# A nanobody against a DUF1311 domain-containing protein

The surface covered by this nanobody is a patch of helices and loops on a DUF1311 domain-containing protein from Sphingomonadaceae. The helices present aromatic and aliphatic side chains, while the loops offer polar groups and exposed backbone.

Target: MPAVIFIMAIQAAIAGPPQDTTEGCNDKYGTAALSSCYSEHAESWKRRVIAAYPIALDHTKGRQRDALKRAQDAWLKYRAASCEFYELEQGSIHFIWGAYCMLDLTRRRALELEEYVQP

Starting nanobody: EVKLVESGGGLVQPGGSLRLSCAASGSTSRLLAMGWYRQTPGKQRDLVADILTDGNTYYGDSVKGRFTISRDNTKNTVYLQMNSLKPEDTAVYYCYGKGIKPEIYWGQGTQVTVSS

Backbone model:
């Protein structure tokens, strides 16, 4: 296993099968169905972030623990702002881009935290 | 890779009509929306219209009621029917395609000129 301290943000990690952010949504037809599918997958990844983050805190201490807390807070703010940007896209695609943004960023963060806490 | 090819531009008198086409080729399953922007020299781009694969459409305020966008998903082609053309519609019309991973593909543009 490669060293996993925050390098999972690059997502070049080895172990475990990759999770396709669009998996199970490619056959959805229409804006509402596709956006709902992405939102449901995003909720699954949110639960994985919620599960992994406290474990990552327990594996850290001192200044490193404080930096993880700041990183998590910044990530939450970044996700909100970035996905608002995409949801404001002109034309007809904006809800899809907003929902995909939530899914993709949340998946990436969950994988980062989970990689850090793997034995 | 996605390639977009526009056609149907030209010179027309005020009140006339034109029909633009944009054919997509390559990895077209990646495209969810197709449509047009237009550009007048020295001005910002103006979104004209687009359409999703499910038929959901968007029109800019300046073209509502005069322009109609449609899509043939089997040919990966979108059409812009432009009626009641005005001199202010004169521009280069760029076809675009938007995919799921925020990605945008652009055509090379076709000139539309409305003058008496």
């Amino acid at each position: 296993m490669p060293a996993v301290i925050f390098i999972m943000a690059i997502q070049a990690a080895i172990a475990g099968p990759p999770q396709d952010t669009t998996e199970g949504c490619n056959d959805k037809y229409g804006t509402a169905a596709l956006s709902s599918c992405y939102s449901e997958h995003a909720e699954s990844w949110k639960r994985r972030v919620i599960a992994a983050y406290p474990i990552a805190l327990d594996h850290t201490k001192g200044r490193q623990r404080d930096a993880l807390k700041r990183a998590q807070d910044a990530w939450l703010k970044y996700r909100a702002a970035s996905c608002e940007f995409y949801e404001l896209e002109q034309g007809s695609i904006h809800f899809i881009w907003g929902a995909y943004c939530m899914l993709d960023l949340t998946r990436r963060r969950a994988l980062e935290l989970e990689e850090y806490v793997q034995p | 890779e996605v390639k977009l090819v526009e056609s149907g531009g030209g010179l027309v008198q005020p009140g006339g009509s034109l029909r633009l086409s944009c054919a997509a080729s390559g990895s077209t399953s990646r495209l969810l929306a197709m449509g047009w922007y237009r550009q007048t020299p020295g001005k910002q781009r103006d979104l004209v219209a687009d359409i999703l694969t499910d038929g959901n459409t968007y029109y800019g305020d300046s073209v509502k009621g005069r322009f109609t966008i449609s899509r043939d998903n089997t040919k990966n082609t979108v059409y812009l029917q432009m009626n009641s053309l005005k001199p202010e519609d004169t521009a280069v019309y760029y076809c675009y395609g938007k995919g799921i991973k925020p990605e945008i593909y652009w055509g090379q543009g076709t000139q539309v000129t409305v003058s008496s």

All structures and changes in binding described here are predictions, and none has been measured. Residues are numbered sequentially along each chain, without an antibody numbering scheme.

The binder's CDR1 lies against the target's Leu34, Ile93 and Ile96. CDR2 meets the target loops at Tyr29 to Thr31 and Gly91 to Ser92, and CDR3 reaches the target's Glu89, Tyr38, Tyr86, Trp97 and Tyr100. The starting design is the first running best.

## 1. Ala33 to Ser, Glu103 to Val

With Ala33 changed to Ser and Glu103 to Val, the mutant ranks lower. Ala33 packs against the target's Ile93, which Ser only grazes, and binder residue 103 stays marginal to the target's Trp97. The binder's Asp50 also loses its hydrogen bonds to the target's Ser92. A hydroxyl may suit this nonpolar spot poorly.

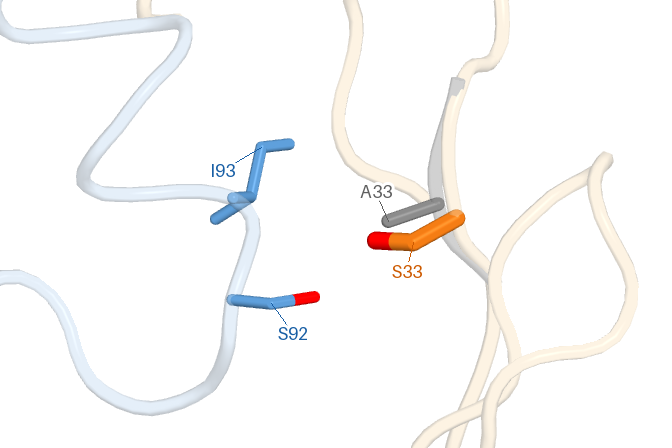
Ala33 to Ser near the target's Ser92 and Ile93, with the old side chain gray, the new one orange and target residues blue. Only one of the repeated predictions is pictured each time, with dashes for its possible hydrogen bonds; only those that persist from model to model count as bonds in the text.

## 2. Ile51 to Leu, Ile104 to Asn

Changing Ile51 to Leu and Ile104 to Asn is computed to be unfavorable, and the complex cannot be placed reliably. Ile51 only brushes the target's Ser92, whereas Ile104 rests on the target's Trp97. Putting a polar amide against that ring is the likelier cost.

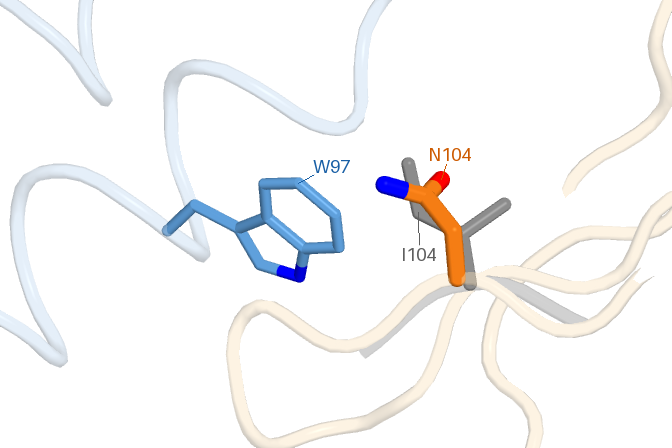
Ile104 to Asn beside the target's Trp97.

## 3. Leu32 to Met, Asp50 to Glu

Leu32 to Met with Asp50 to Glu leaves the ranking about level, and neither edit is kept. Met retains contact with the target's Ile96 but not Leu34. Glu gives up packing on the target's Gly91 and the bond to the Ser92 hydroxyl, but accepts hydrogen bonds from the Ser92 and Ile93 backbone. A longer carboxylate apparently still serves this loop.

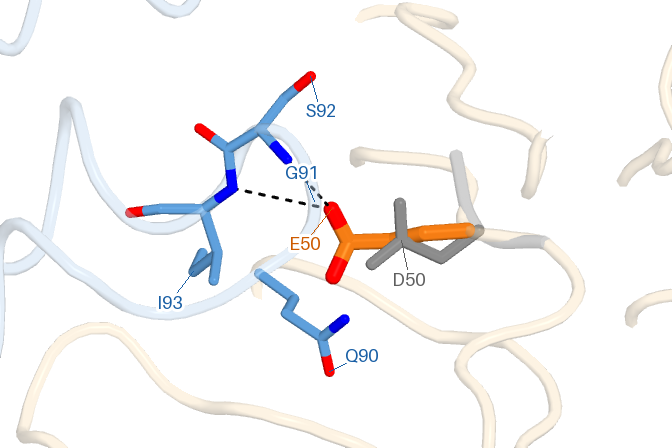
Asp50 to Glu beside the target's Gln90 to Ile93.

## 4. Asp50 to Ala, Pro102 to Ile

The mutant carrying Asp50 to Ala and Pro102 to Ile ranks far lower, with no dependable binding geometry. Ala cannot reproduce the hydrogen bonds of Asp50 to the target's Ser92. Ile replaces a compact ring nestled among the target's Tyr86, Trp97 and Tyr100. Either loss could be responsible.

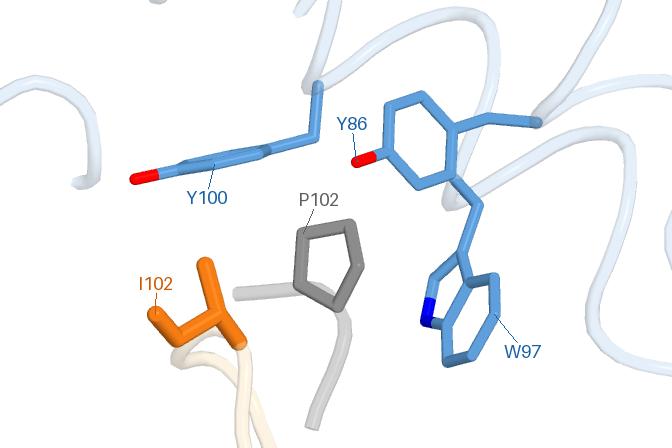
Pro102 to Ile, overlaid on the earlier design's pose, with the target's Tyr86, Trp97 and Tyr100.

## 5. Asp54 to Gln, Lys98 to Arg

Asp54 to Gln together with Lys98 to Arg is computed to be strongly unfavorable. Asp54 hydrogen-bonds to the target's Thr31, while Lys98 lies along the target's Ile93 and Trp97 and forms a salt bridge with Glu89. Arg keeps the charge but is bulkier, and Gln is longer than Asp and neutral. Their placement is too uncertain to show new contacts.

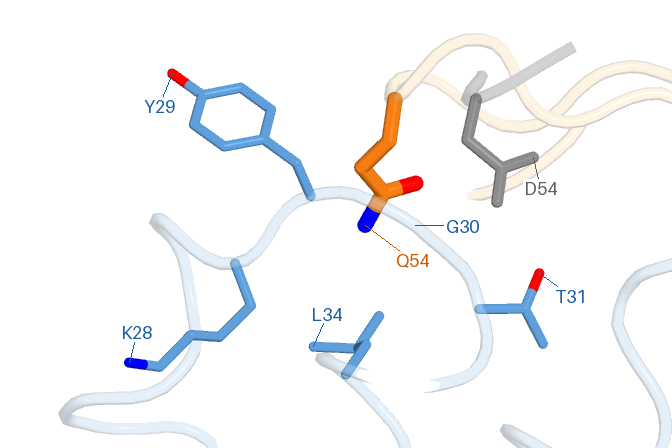
Asp54 to Gln near the target's Tyr29, Gly30 and Thr31.

## 6. Asp50 to Asn, Lys98 to Arg

Pairing Asp50 to Asn with Lys98 to Arg ranks far lower and leaves the docking unresolved. Asn turns an oxygen of the group that engages the target's Ser92 into a hydrogen-bond donor. The recurrence of Arg98 also raises the suspicion that its broad tip fits poorly beside the target's Glu89.

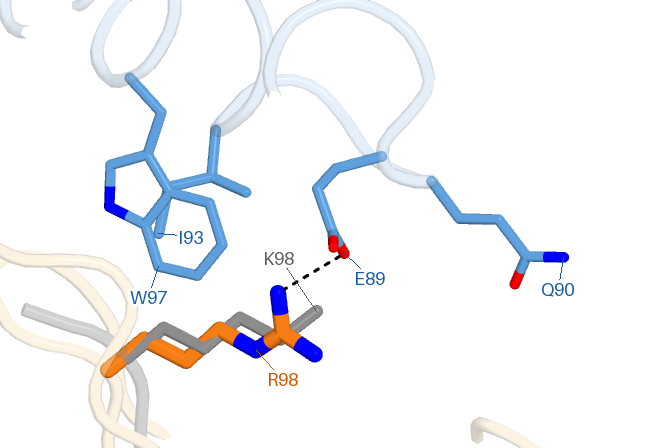
Lys98 to Arg among the target's Glu89, Gln90, Ile93 and Trp97.

## 7. Tyr58 to Thr, Gly99 to Val

After Tyr58 becomes Thr and Gly99 becomes Val, the mutant ranks about the same, and the running best stands. Thr preserves packing on the target's Gly91 and adds a hydrogen bond to Ser92. Val keeps the bond to the target's Trp97, which uses the binder's backbone. The binder's Lys98 gains a bond to the target's Gln90 backbone, yet these additions bring no clear benefit.

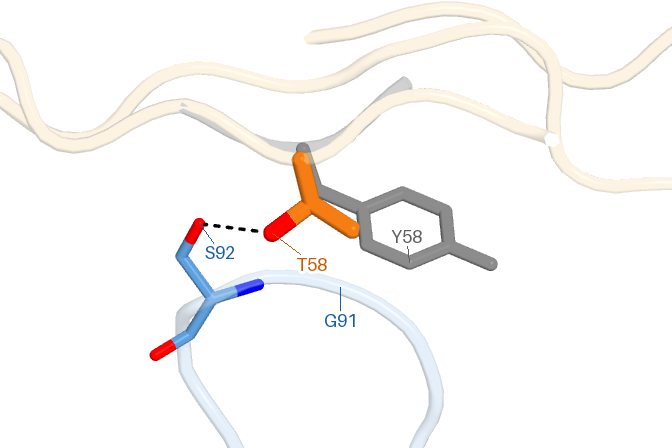
Tyr58 to Thr next to the target's Gly91 and Ser92.

## 8. Pro102 to Gly, Ile104 to Phe

Pro102 to Gly plus Ile104 to Phe ranks far lower, and no credible complex emerges. Both original residues pack on the target's Trp97. Gly removes the proline ring and probably loosens CDR3, while Phe may crowd the tryptophan.

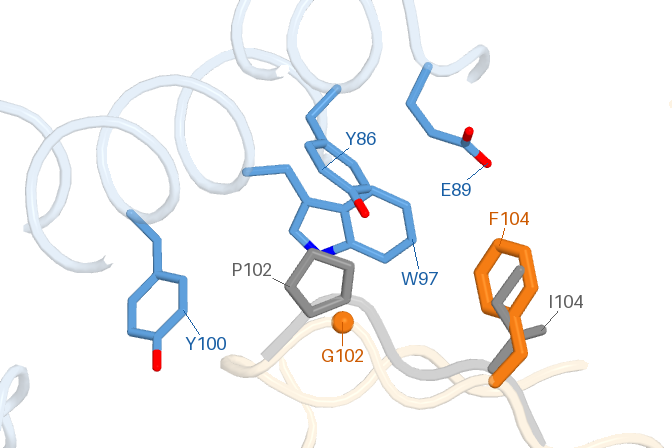
Pro102 to Gly and Ile104 to Phe, overlaid on the earlier design's pose, near the target's Tyr86, Trp97 and Tyr100.

## 9. Leu52 to Val, Lys101 to Phe

Replacing Leu52 with Val and Lys101 with Phe is computed to be highly unfavorable. Leu52 reaches the target's Ser92 and Ile96, and Lys101 leans on the target's Tyr100. Val may fall short, or the rigid Phe may fit badly, but the model is too uncertain to tell.

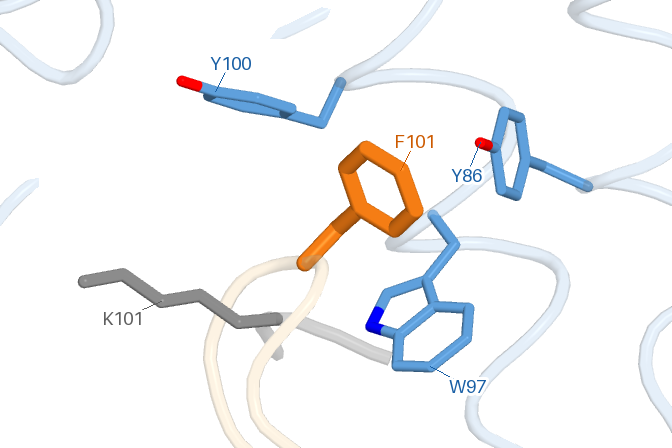
Lys101 to Phe near the target's Tyr86, Trp97 and Tyr100.

## 10. Ile100 to Leu, Pro102 to Gly

The binder edits Ile100 to Leu and Pro102 to Gly give a mutant that ranks far lower, without a settled orientation. Ile100 packs on the target's Tyr38 and Tyr100, and Leu moves its branch point. Gly102 again strips the ring from the target's aromatic cluster, a plausible cause shared with mutant 8.

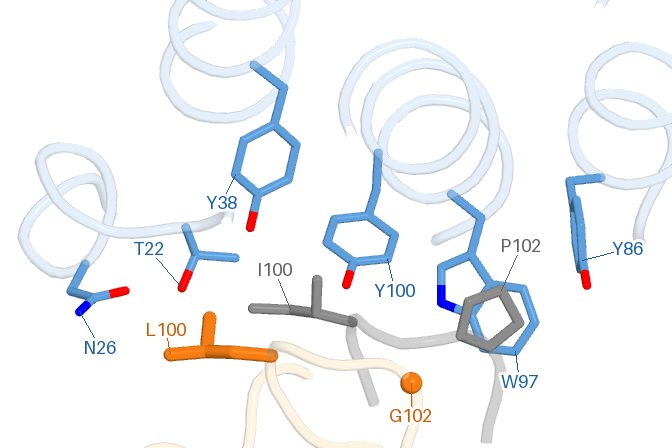
The binder's Ile100 to Leu and Pro102 to Gly by the target's Tyr38, Tyr86, Trp97 and Tyr100.

## 11. Leu52 to Phe, Thr53 to Tyr

With Leu52 changed to Phe and Thr53 to Tyr, the mutant ranks higher and becomes the running best. Phe keeps the contacts with the target's Ser92 and Ile96 and extends to Gly30, Thr31 and Ile93. Tyr packs against the target's Tyr29, which Thr scarcely reaches. Together the rings seem to fill spare room, outweighing a lost bond from the binder's Asp54 to the target's Thr31 backbone.

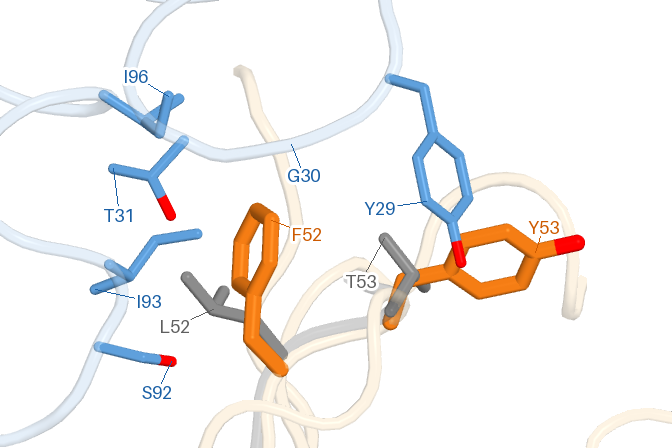
Leu52 to Phe and Thr53 to Tyr against the target's Tyr29 to Thr31, Ser92, Ile93 and Ile96.

## 12. Phe52 to Arg, Lys98 to Arg

Phe52 to Arg combined with Lys98 to Arg ranks far below the new running best, and its position on the target is doubtful. Arg52 would bring charge to where Phe meets the target's Ile93 and Ile96. Arg98 may again disturb the fit at the target's Glu89.

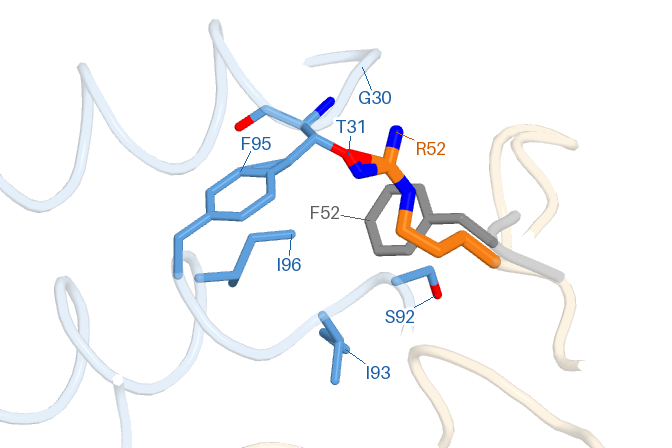
Phe52 to Arg near the target's Gly30, Thr31, Ser92, Ile93 and Ile96.

## 13. Asp50 to Gln, Lys98 to Tyr

Turning Asp50 into Gln and Lys98 into Tyr is computed to be strongly unfavorable, with no trustworthy arrangement of the chains. Tyr cannot form the salt bridge to the target's Glu89, and Gln removes the charge facing the target's Ser92. Both polar anchors are probably compromised.

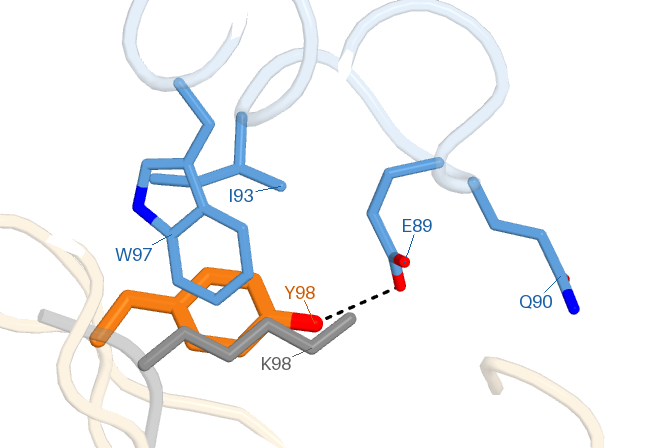
Lys98 to Tyr beside the target's Glu89, Gln90, Ile93 and Trp97.

## 14. Tyr58 to His, Lys98 to Arg

The mutant with Tyr58 to His and Lys98 to Arg ranks far lower and has no well-defined interface. Tyr58 covers the target's Gly91 and Ser92, but mutant 7 tolerates a smaller residue there. Suspicion therefore falls on Arg98, although it is never tested alone.

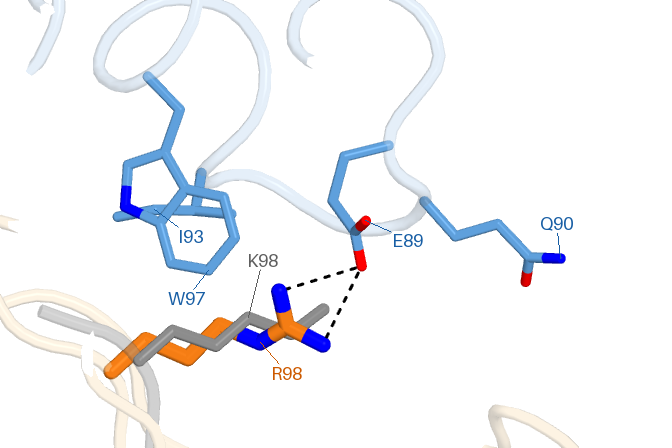
Lys98 to Arg facing the target's Glu89, Gln90, Ile93 and Trp97.

## 15. Leu32 to Pro, Gly99 to Ser

Leu32 to Pro with Gly99 to Ser is computed to be favorable, and both edits enter the running best. Leu32 by now packs on the target's Ile93, which Pro only skims, and Ser99 keeps the backbone hydrogen bond to the target's Trp97. The contacts do not explain the gain. Both edits restrict backbone freedom and might steady the loops.

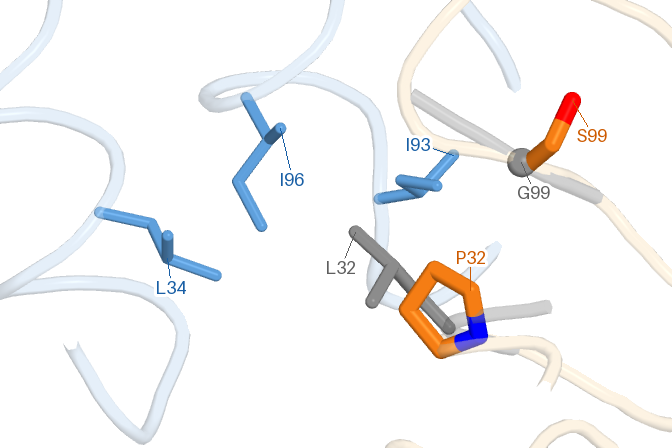
Gly99 to Ser and Leu32 to Pro near the target's Leu34, Ile93 and Ile96.

## 16. Asp50 to His, Lys98 to Asp

When Asp50 becomes His and Lys98 becomes Asp, the mutant ranks far lower and cannot be docked with confidence. Asp98 would face the target's Glu89 with a like charge, and His50 puts a ring where a carboxylate engages the target's Ser92. Repulsion and lost hydrogen bonds are both plausible causes.

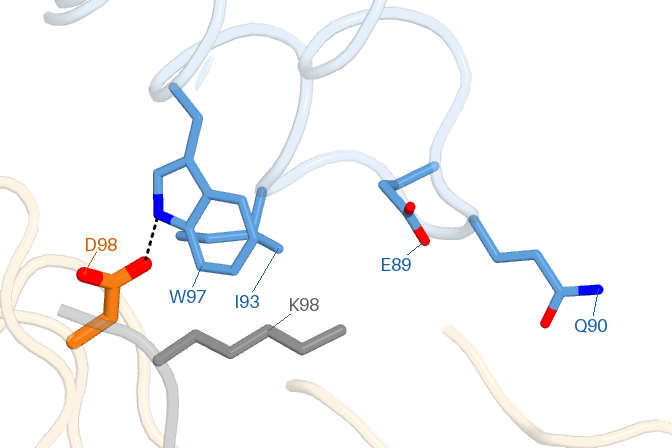
Lys98 to Asp near the target's Glu89, Gln90, Ile93 and Trp97.

## The resulting design

Mutant 15 is the best overall, carrying Leu32 to Pro, Leu52 to Phe, Thr53 to Tyr and Gly99 to Ser. It ranks far higher than the start, and its interface is predicted with confidence.

Final nanobody: EVKLVESGGGLVQPGGSLRLSCAASGSTSRLPAMGWYRQTPGKQRDLVADIFYDGNTYYGDSVKGRFTISRDNTKNTVYLQMNSLKPEDTAVYYCYGKSIKPEIYWGQGTQVTVSS

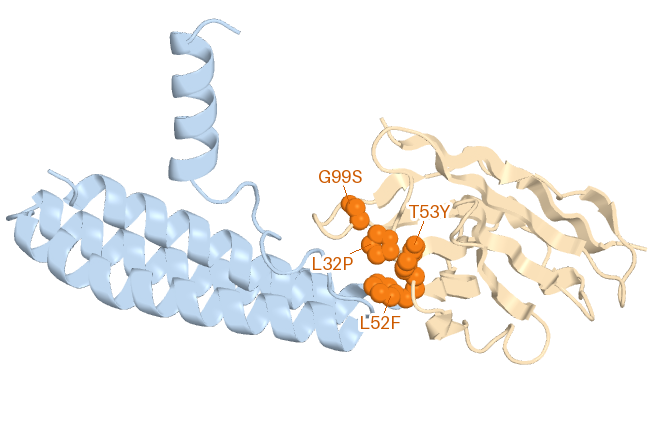
The final complex, with the target pale blue, the binder pale orange and side chains that differ from the start as orange spheres.

## What this target wants from a binder

Because all edits come in pairs, preferences at single positions are inferences. The predictions favor two charged anchors on the binder: a carboxylate at 50, Asp or perhaps Glu, for the target's Ser92 loop, and Lys98 for the target's Glu89.

They also favor close nonpolar packing. The binder's Phe52 and Tyr53 cover the target's Tyr29 to Thr31 and Ile96, and its Ala33 meets the target's Ile93. The binder's Ile100, Pro102 and Ile104 fit the target's aromatic cluster of Tyr38, Tyr86, Trp97 and Tyr100. Binder positions 32, 58 and 99 allow more variety, with Pro32 and Ser99 favored as a pair.

The predictions argue against replacing the binder's Lys98, even with Arg, removing the acid at 50, or giving up Pro102. Polar side chains at binder positions 33 and 104, and a small or charged one at 52, likewise appear only in mutants that rank lower.